# Antibody Fv mutations against a polyketide cyclase

Target, a polyketide cyclase from Alphaproteobacteria: MSIIHKIDIDASKEAVFALYEDVKSWSLWDSETEAVHLAEGLRPGAEGWLKTRKGPKARIVVSEVVQGRSFTVLGLLPFCQMHFGHELESKGTRTTVTHWVRFTGPLAFLFRLMIGSGIDATLPNTLIGLKRASENTGAGA

Starting Fv, numbered sequentially along each chain: VH: QVQLQQSDAELVKPGASVKISCKASGYTSEFYIIHWAKQKPEQGLEWIGYIILNYGVTKYNEKFKGKATLTADKSSSTAYMQLNSLTSEDSAVYFCKRGRLGHWGQGTTLTVSS VL: DIQMTQSPASLSVSVGETVTITCRASENIYGYLAWYQQKQGKSPQLLVYAASNLADGVPSRFSGSGSGTQYSLKINSLQSEDFGSYYCQHELNLPLTFGGGTRLEIK

Predicted structure:
């Protein structure tokens, strides 16, 4: 069972994806991200860590990237992988962005119970932050 | 200092299977990302896939799905690649590598001969 | 899949010469390209990542450049230890394909 949220952004797919590629910007536009480190950038097999405001620091791995269209980041917990999926679809001059989350591994059900509803409640905030940043980037900053 | 030690060269018959190992030693962290590549003298290098050692999470080059299976043993810090239904086209040197900036293993030569 | 076309396939040069090896991607790879050196009988070693960043311990006579679909590795004042094979690899998306290689031989 996966968590899914969508938002429509008045910006091109390229403009939105550029914000994802600027990993150091994540803590600036995503109010749910306190800090992030991904020295290799948004590339398959890149590893680092991410600290959410209320959660533990988690090791992350970029598992897959399709340039300008989608990517998946794994959050690595004891006996559990959280898959954070990101998909972009062009709708004329606008972009529909989907964030989805799935838990896998021996303790997936436990972590889903413990933190899943919190993630479900905060993903819309992440998407709103992305929308604001994407639409403002076109306006000169 | 991390080192990757691969298993010895293999000589096998067509149709058999082989399992190549890649053991990480030195300073150890919570996990390793191990990539695998195939090198034939006249065809160069091909990326096979990767595995997240402590979690068993894999991604494959579609070309090698069904041919290669990546597994890992957390307790020994060892990644494995099993190659199935061997043919002469599988004869190559196979390398493991830790991440983008990590070290390569020394390579394992596989010879498939009837 | 993104194909990487590397040229030349082989090159005979003398110590002290300057060499340029090129790699062309079948589509824009946005600078996500690495260069590897492989000496005969040895494992590949990283020279350049992200198109232009030298890996630790790589001599400054090596440099990478390029953007879009066209990338180059340049070796200034070639040394005897530089002979071997060179490969590019893109790191944009899966699969992480390599170029066909360039064999650099002593003239």
């Amino acid at each position: 069972m996966s968590i899914i949220h969508k938002i429509d952004i008045d910006a091109s797919k390229e403009a939105v994806f550029a914000l994802y590629e600027d990993v150091k910007s994540w803590s600036l536009w995503d109010s749910e991200t306190e800090a992030v480190h991904l020295a290799e950038g948004l590339r398959p097999g890149a590893e680092g860590w991410l600290k959410t405001r209320k959660g533990p620091k988690a090791r992350i791995v970029v598992s897959e990237v399709v340039q300008g269209r989608s990517f998946t980041v794994l959050g690595l917990l004891p006996f559990c992988q959280m898959h954070f999926g990101h998909e972009l679809e062009s709708k004329g001059t606008r972009t529909t962005v989907t964030h989805w989350v799935r838990f896998t591994g021996p303790l997936a059900f436990l972590f889903r119970l413990m933190i899943g509803s919190g993630i479900d409640a905060t993903l819309p905030n992440t998407l709103i932050g992305l929308k604001r940043a994407s639409e403002n980037t076109g306006a000169g900053a | 200092q991390v080192q990757l030690q691969q298993s010895d060269a293999e000589l096998v018959k067509p149709g058999a299977s082989v399992k190549i190992s890649c053991k990480a030693s030195g300073y150890t962290s919570e996990f390793y990302i191990i990539h695998w590549a195939k090198q034939k003298p006249e065809q160069g290098l091909e990326w096979i896939g990767y595995i997240i050692l402590n979690y068993g999470v894999t991604k494959y080059n579609e070309k090698f799905k069904g041919k290669a299976t990546l597994t890992a043993d957390k307790s020994s810090s060892t990644a494995y690649m099993q190659l199935n239904s061997l043919t002469s086209e599988d004869s190559a040197v196979y390398f493991c590598k830790r991440g983008r900036l990590g070290h390569w293993g020394q390579g394992t030569t596989l010879t498939v001969s009837s | 899949d993104i194909q990487m076309t590397q040229s030349p396939a082989s090159l005979s040069v003398s110590v002290g010469e300057t060499v340029t090896i090129t790699c062309r991607a079948s589509e824009n790879i946005y600078g996500y390209l690495a260069w590897y050196q492989q000496k005969q009988g040895k494992s590949p070693q990283l020279l350049v990542y992200a198109a232009s960043n030298l890996a630790d311990g790589v001599p400054s006579r090596f440099s990478g450049s390029g953007s879009g679909t066209q990338y180059s590795l340049k070796i200034n004042s070639l040394q005897s230890e530089d002979f071997g094979s060179y490969y590019c690899q893109h790191e944009l998306n899966l699969p992480l394909t390599f170029g066909g290689g360039t064999r650099l031989e002593i003239k």

All structures and outcomes here were computed, and none was measured in an assay.

## Step 1

The heavy-chain I52->R/light-chain L92->N variant was built from the starting design and was predicted to bind far more weakly. I52 (CDR-H2) had packed against target V61, and L92 (CDR-L3) against target Q67. The variant could not be placed reliably. A long, charged arginine may have suited the valine poorly, but neither mutation was tested alone.

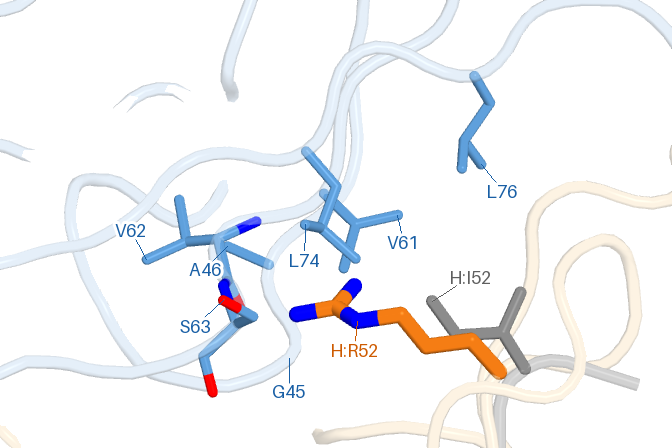
Heavy-chain I52->R overlaid on the earlier pose near target V61 and L76, with the old side chain gray, the new one orange and target residues blue. Dashes in these pictures mark polar contacts in a single prediction; the text follows the consensus of the predictions, so the two can differ.

## Step 2

Once light-chain N93->Q was introduced, the binder became tighter in the prediction. The CDR-L3 asparagine had only grazed target P44 and V65. Glutamine hydrogen-bonded to the backbone of target Q67, probably because its extra methylene brought the amide within reach. This variant became the running best.

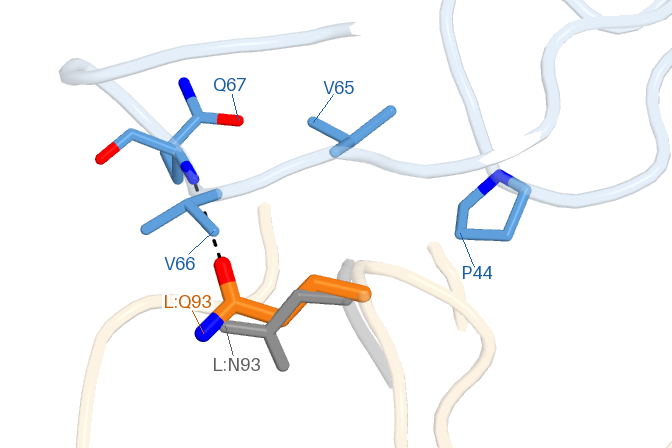
Light-chain N93->Q beside target P44, V65 and Q67.

## Step 3

With heavy-chain I33->Q/Y50->V, the modelled interaction weakened sharply. I33 (CDR-H1) had rested on target G45, E47 and V61, while Y50 (CDR-H2) had hydrogen-bonded to the backbone of target S63. No dependable pose emerged. Glutamine added polarity at a packing site and valine lacked the hydroxyl, so either could have contributed.

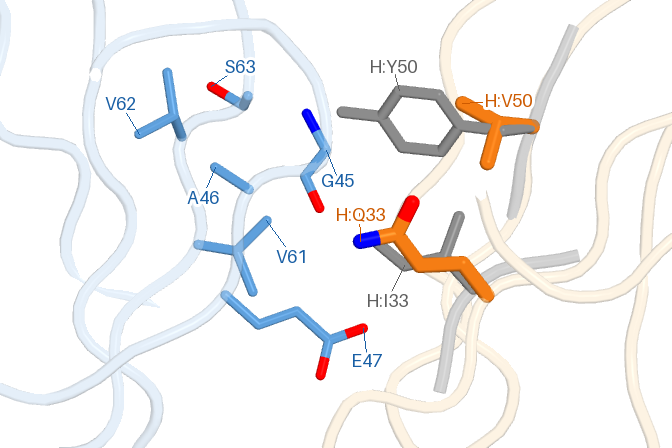
Heavy-chain I33->Q/Y50->V overlaid on the earlier pose near target G45, E47, V61 and S63.

## Step 4

The light-chain Y32->E variant was predicted to be a much weaker binder than the running best. The CDR-L1 tyrosine had packed against target R43, and glutamate kept that contact while adding a salt bridge. However, light-chain E91 lost its bridge to R43, and heavy-chain R100 lost its bridge to target E40. The new charge apparently disrupted existing pairings.

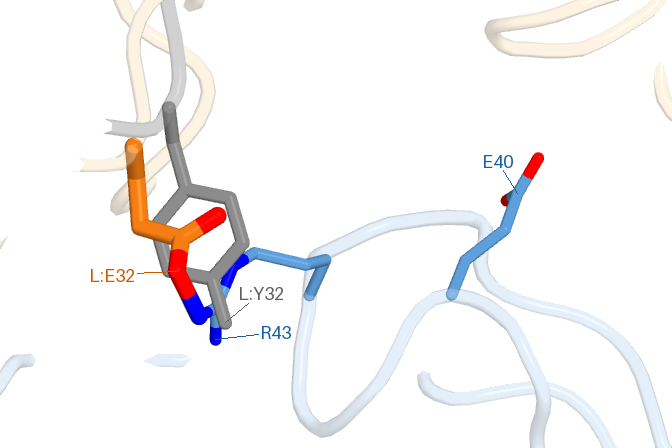
Light-chain Y32->E with target E40 and R43.

## Step 5

Once heavy-chain E30->T/L101->R was introduced, predicted binding became tighter. In CDR-H1, threonine gave up the packing and salt bridge that E30 had made with target R59. In CDR-H3, arginine reached target E40, whereas leucine had made no lasting contact. A positive side chain beside that acidic loop residue may have outweighed the loss, though the effects were not separated. Both mutations entered the running best.

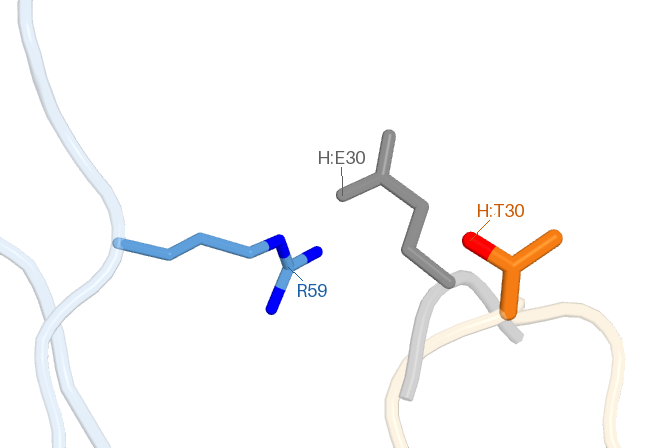
Heavy-chain E30->T next to target R59.

## Step 6

After heavy-chain Y55->F/light-chain E91->Q, the computed interaction weakened greatly. Y55 (CDR-H2) had packed on target L76, L77 and Q81 and hydrogen-bonded to the L77 backbone. Phenylalanine kept only the L76 and Q81 contacts. Light-chain position 91 (CDR-L3) merely brushed target R43 and P44 before and after, and heavy-chain R101 gained a salt bridge to target E40. The missing hydroxyl was a plausible cost, but this pair could not establish that.

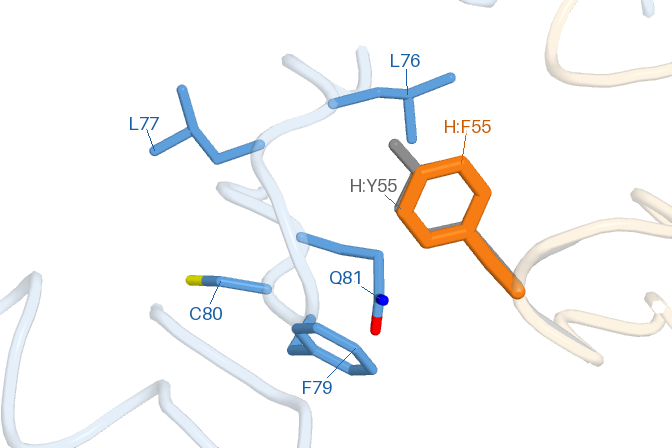
Heavy-chain Y55->F near target L76, L77 and Q81.

## Step 7

The heavy-chain I33->Y/light-chain L94->Y variant was expected to bind far more weakly than the running best. I33 had fitted against target G45, E47 and V61, and L94 (CDR-L3) against target P44. With both tyrosines present, the binding position became uncertain, perhaps because one or both rings crowded the interface.

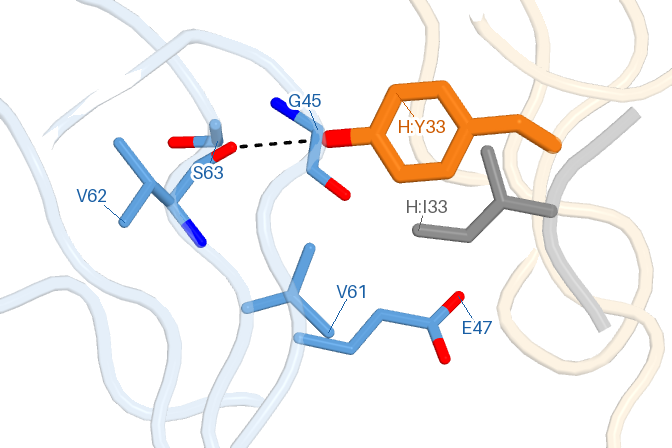
Heavy-chain I33->Y near target G45, E47 and V61.

## Step 8

Once light-chain L94->H was introduced, the binder became weaker in the model. Histidine retained leucine's contact with target P44 and added packing and a hydrogen bond with target E64. These gains did not explain the decline, though a nonpolar side chain may simply have suited the proline better.

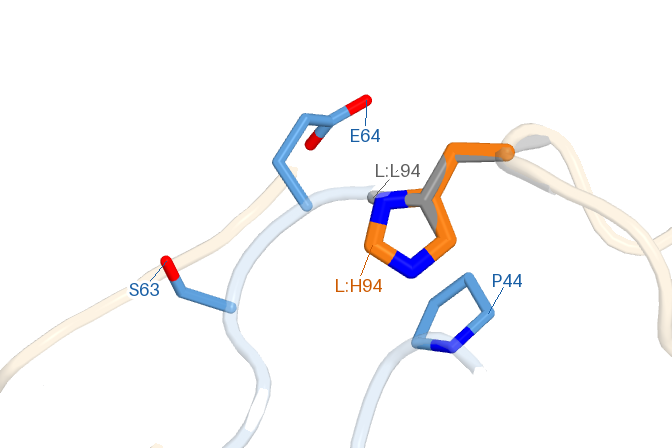
Light-chain L94->H with target P44 and E64.

## Step 9

With heavy-chain Y50->T/light-chain Q93->T, the predicted interaction weakened severely, and no convincing pose was found. Y50 had touched target G45 and hydrogen-bonded to the target S63 backbone, while Q93 had bonded to the target Q67 backbone. Threonine was polar but probably too short to replace either bond.

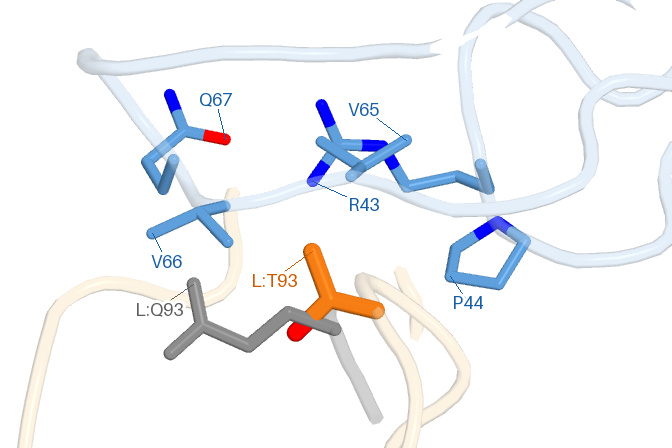
Light-chain Q93->T overlaid on the earlier pose near target P44, V65 and Q67.

## Step 10

The heavy-chain Y55->M/light-chain Y30->H variant was computed to be a weaker binder than the running best. Methionine kept target L76 and Q81 and reached L74, but lost tyrosine's packing and hydrogen bond with L77. Histidine in CDR-L1 preserved the contact with target Q67. Heavy-chain F31 gained target I60, while heavy-chain V57 lost target Q81. The added nonpolar contacts seemed insufficient compensation, although the histidine's share was unknown.

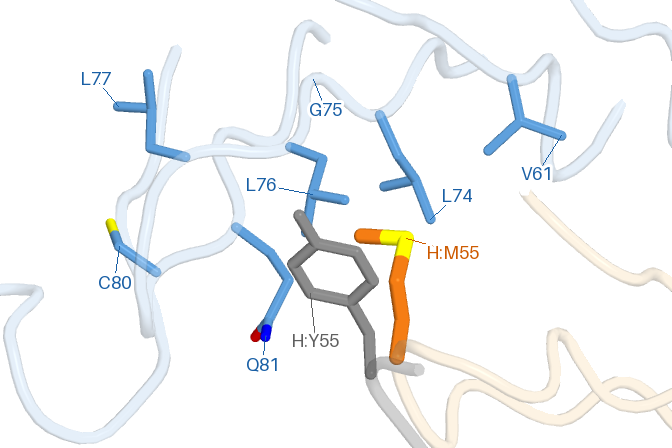
Heavy-chain Y55->M among target L74, L76, L77 and Q81.

## Step 11

Once heavy-chain Y55->F was introduced alone, predicted binding became weaker. The ring still lay against target L76 and Q81, but the packing and backbone hydrogen bond with L77 disappeared. Since only the hydroxyl was removed, it likely anchored this contact. The larger drop in step 6 suggested that light-chain E91->Q had added a cost in that setting.

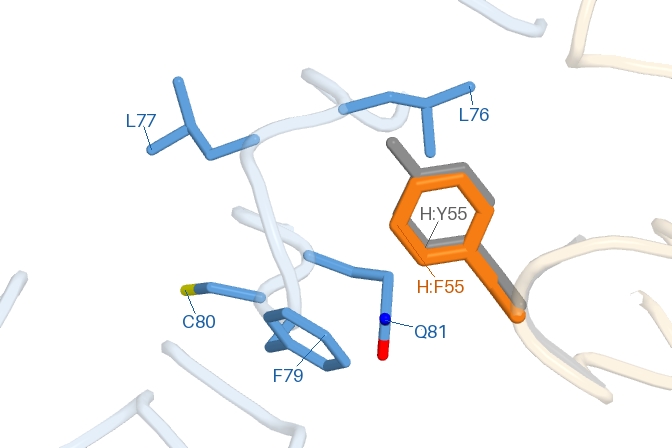
Heavy-chain Y55->F beside target L76, L77 and Q81.

## Step 12

With heavy-chain T30->D/light-chain E91->Q/L96->F, the modelled interaction strengthened. Aspartate restored a salt bridge to target R59, which threonine had left unpaired. Phenylalanine in CDR-L3 packed on target P44, where leucine had no longer held a stable contact, and aromatic rings often sit well against proline. Q91, like E91, only skimmed target R43 and P44. Heavy-chain R100 also gained target A46, and heavy-chain R101 formed a salt bridge to target E40. No single mutation could be credited, and all three entered the running best.

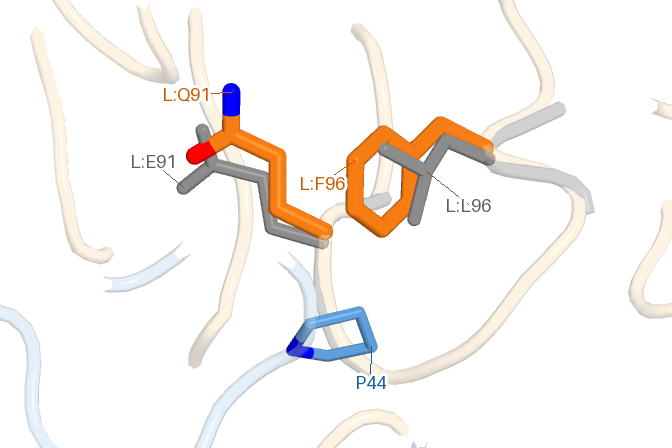
Light-chain E91->Q/L96->F around target P44.

## Step 13

The heavy-chain N54->D/R100->L variant was predicted to be neither clearly stronger nor weaker than the running best, which was retained. Position 54 (CDR-H2) made no persistent target contact in either form. At position 100 (CDR-H3), leucine kept the packing on target E40, G45 and A46, but lost arginine's R43 contact, E40 salt bridge and P44 backbone hydrogen bond. Heavy-chain R101 also lost its E40 bridge, and heavy-chain V57 lost target L74. The contacts did not explain this tolerance, although packing may have mattered more than charge here.

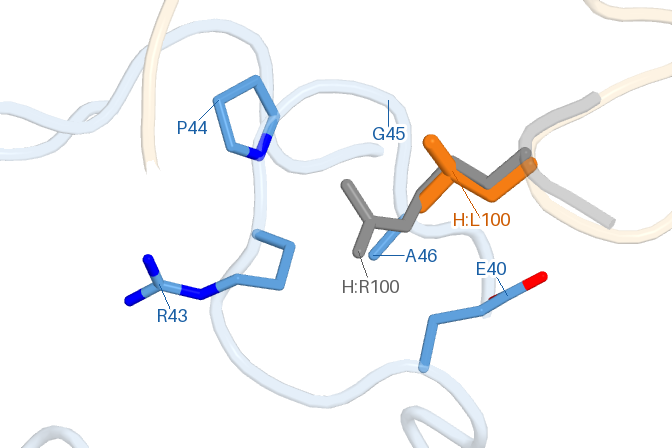
Heavy-chain R100->L with target E40, R43, P44, G45 and A46.

## Step 14

Once heavy-chain Y50->L was introduced, the binder became much weaker in the prediction. Tyrosine's hydrogen bond to the target S63 backbone vanished, leucine made no lasting target contact, and heavy-chain R100 lost target A46. Together with the valine and threonine variants, this suggested a need for tyrosine's reach and hydroxyl.

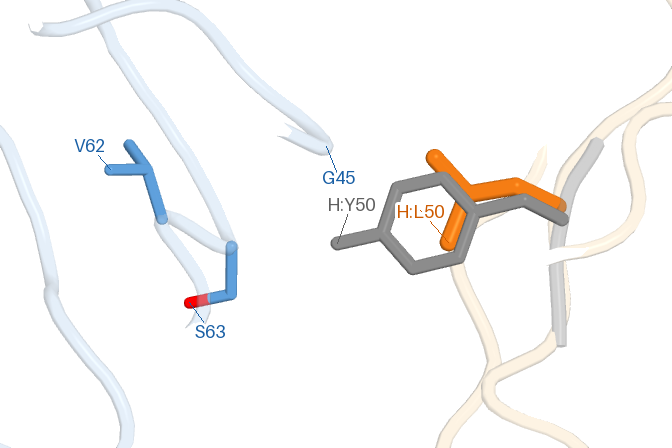
Heavy-chain Y50->L near target G45, V62 and S63.

## Final design

The best design came from step 12. It carried heavy-chain E30->D/L101->R and light-chain E91->Q/N93->Q/L96->F, had a confidently modelled interface, and was predicted to bind far better than the start.

Final sequence: VH: QVQLQQSDAELVKPGASVKISCKASGYTSDFYIIHWAKQKPEQGLEWIGYIILNYGVTKYNEKFKGKATLTADKSSSTAYMQLNSLTSEDSAVYFCKRGRRGHWGQGTTLTVSS VL: DIQMTQSPASLSVSVGETVTITCRASENIYGYLAWYQQKQGKSPQLLVYAASNLADGVPSRFSGSGSGTQYSLKINSLQSEDFGSYYCQHQLQLPFTFGGGTRLEIK

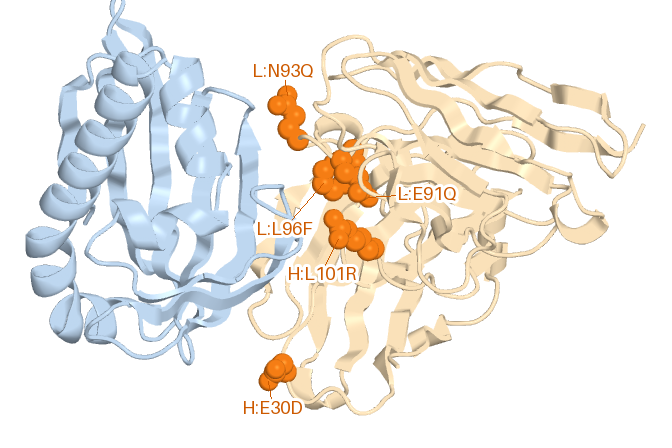
The final complex, with the target pale blue, the binder pale orange and side chains differing from the start as orange spheres.

## What the predictions favored

The predictions favored side chains long enough to hydrogen-bond to the target backbone: heavy-chain Y50 to S63, heavy-chain Y55 to L77 and light-chain Q93 to Q67. Single mutations supported all three.

Nonpolar packing accompanied these bonds. Heavy-chain F31, I33 and I52 covered target V61, while light-chain L94 and F96 met target P44. Bulkier or more polar replacements at heavy-chain 33 and 52 fared badly, though only in pairs.

The favored design also matched charges, with heavy-chain D30 against target R59, K59 against target E64, R98 against target E47, and R100 and R101 against target E40. These bridges were not tested individually, and those to E40 appeared dispensable in one variant.

The predictions argued against shortening the backbone-bonding side chains or removing their hydroxyls. They also disfavored glutamate for light-chain Y32 and histidine for light-chain L94, even though each made a new polar contact.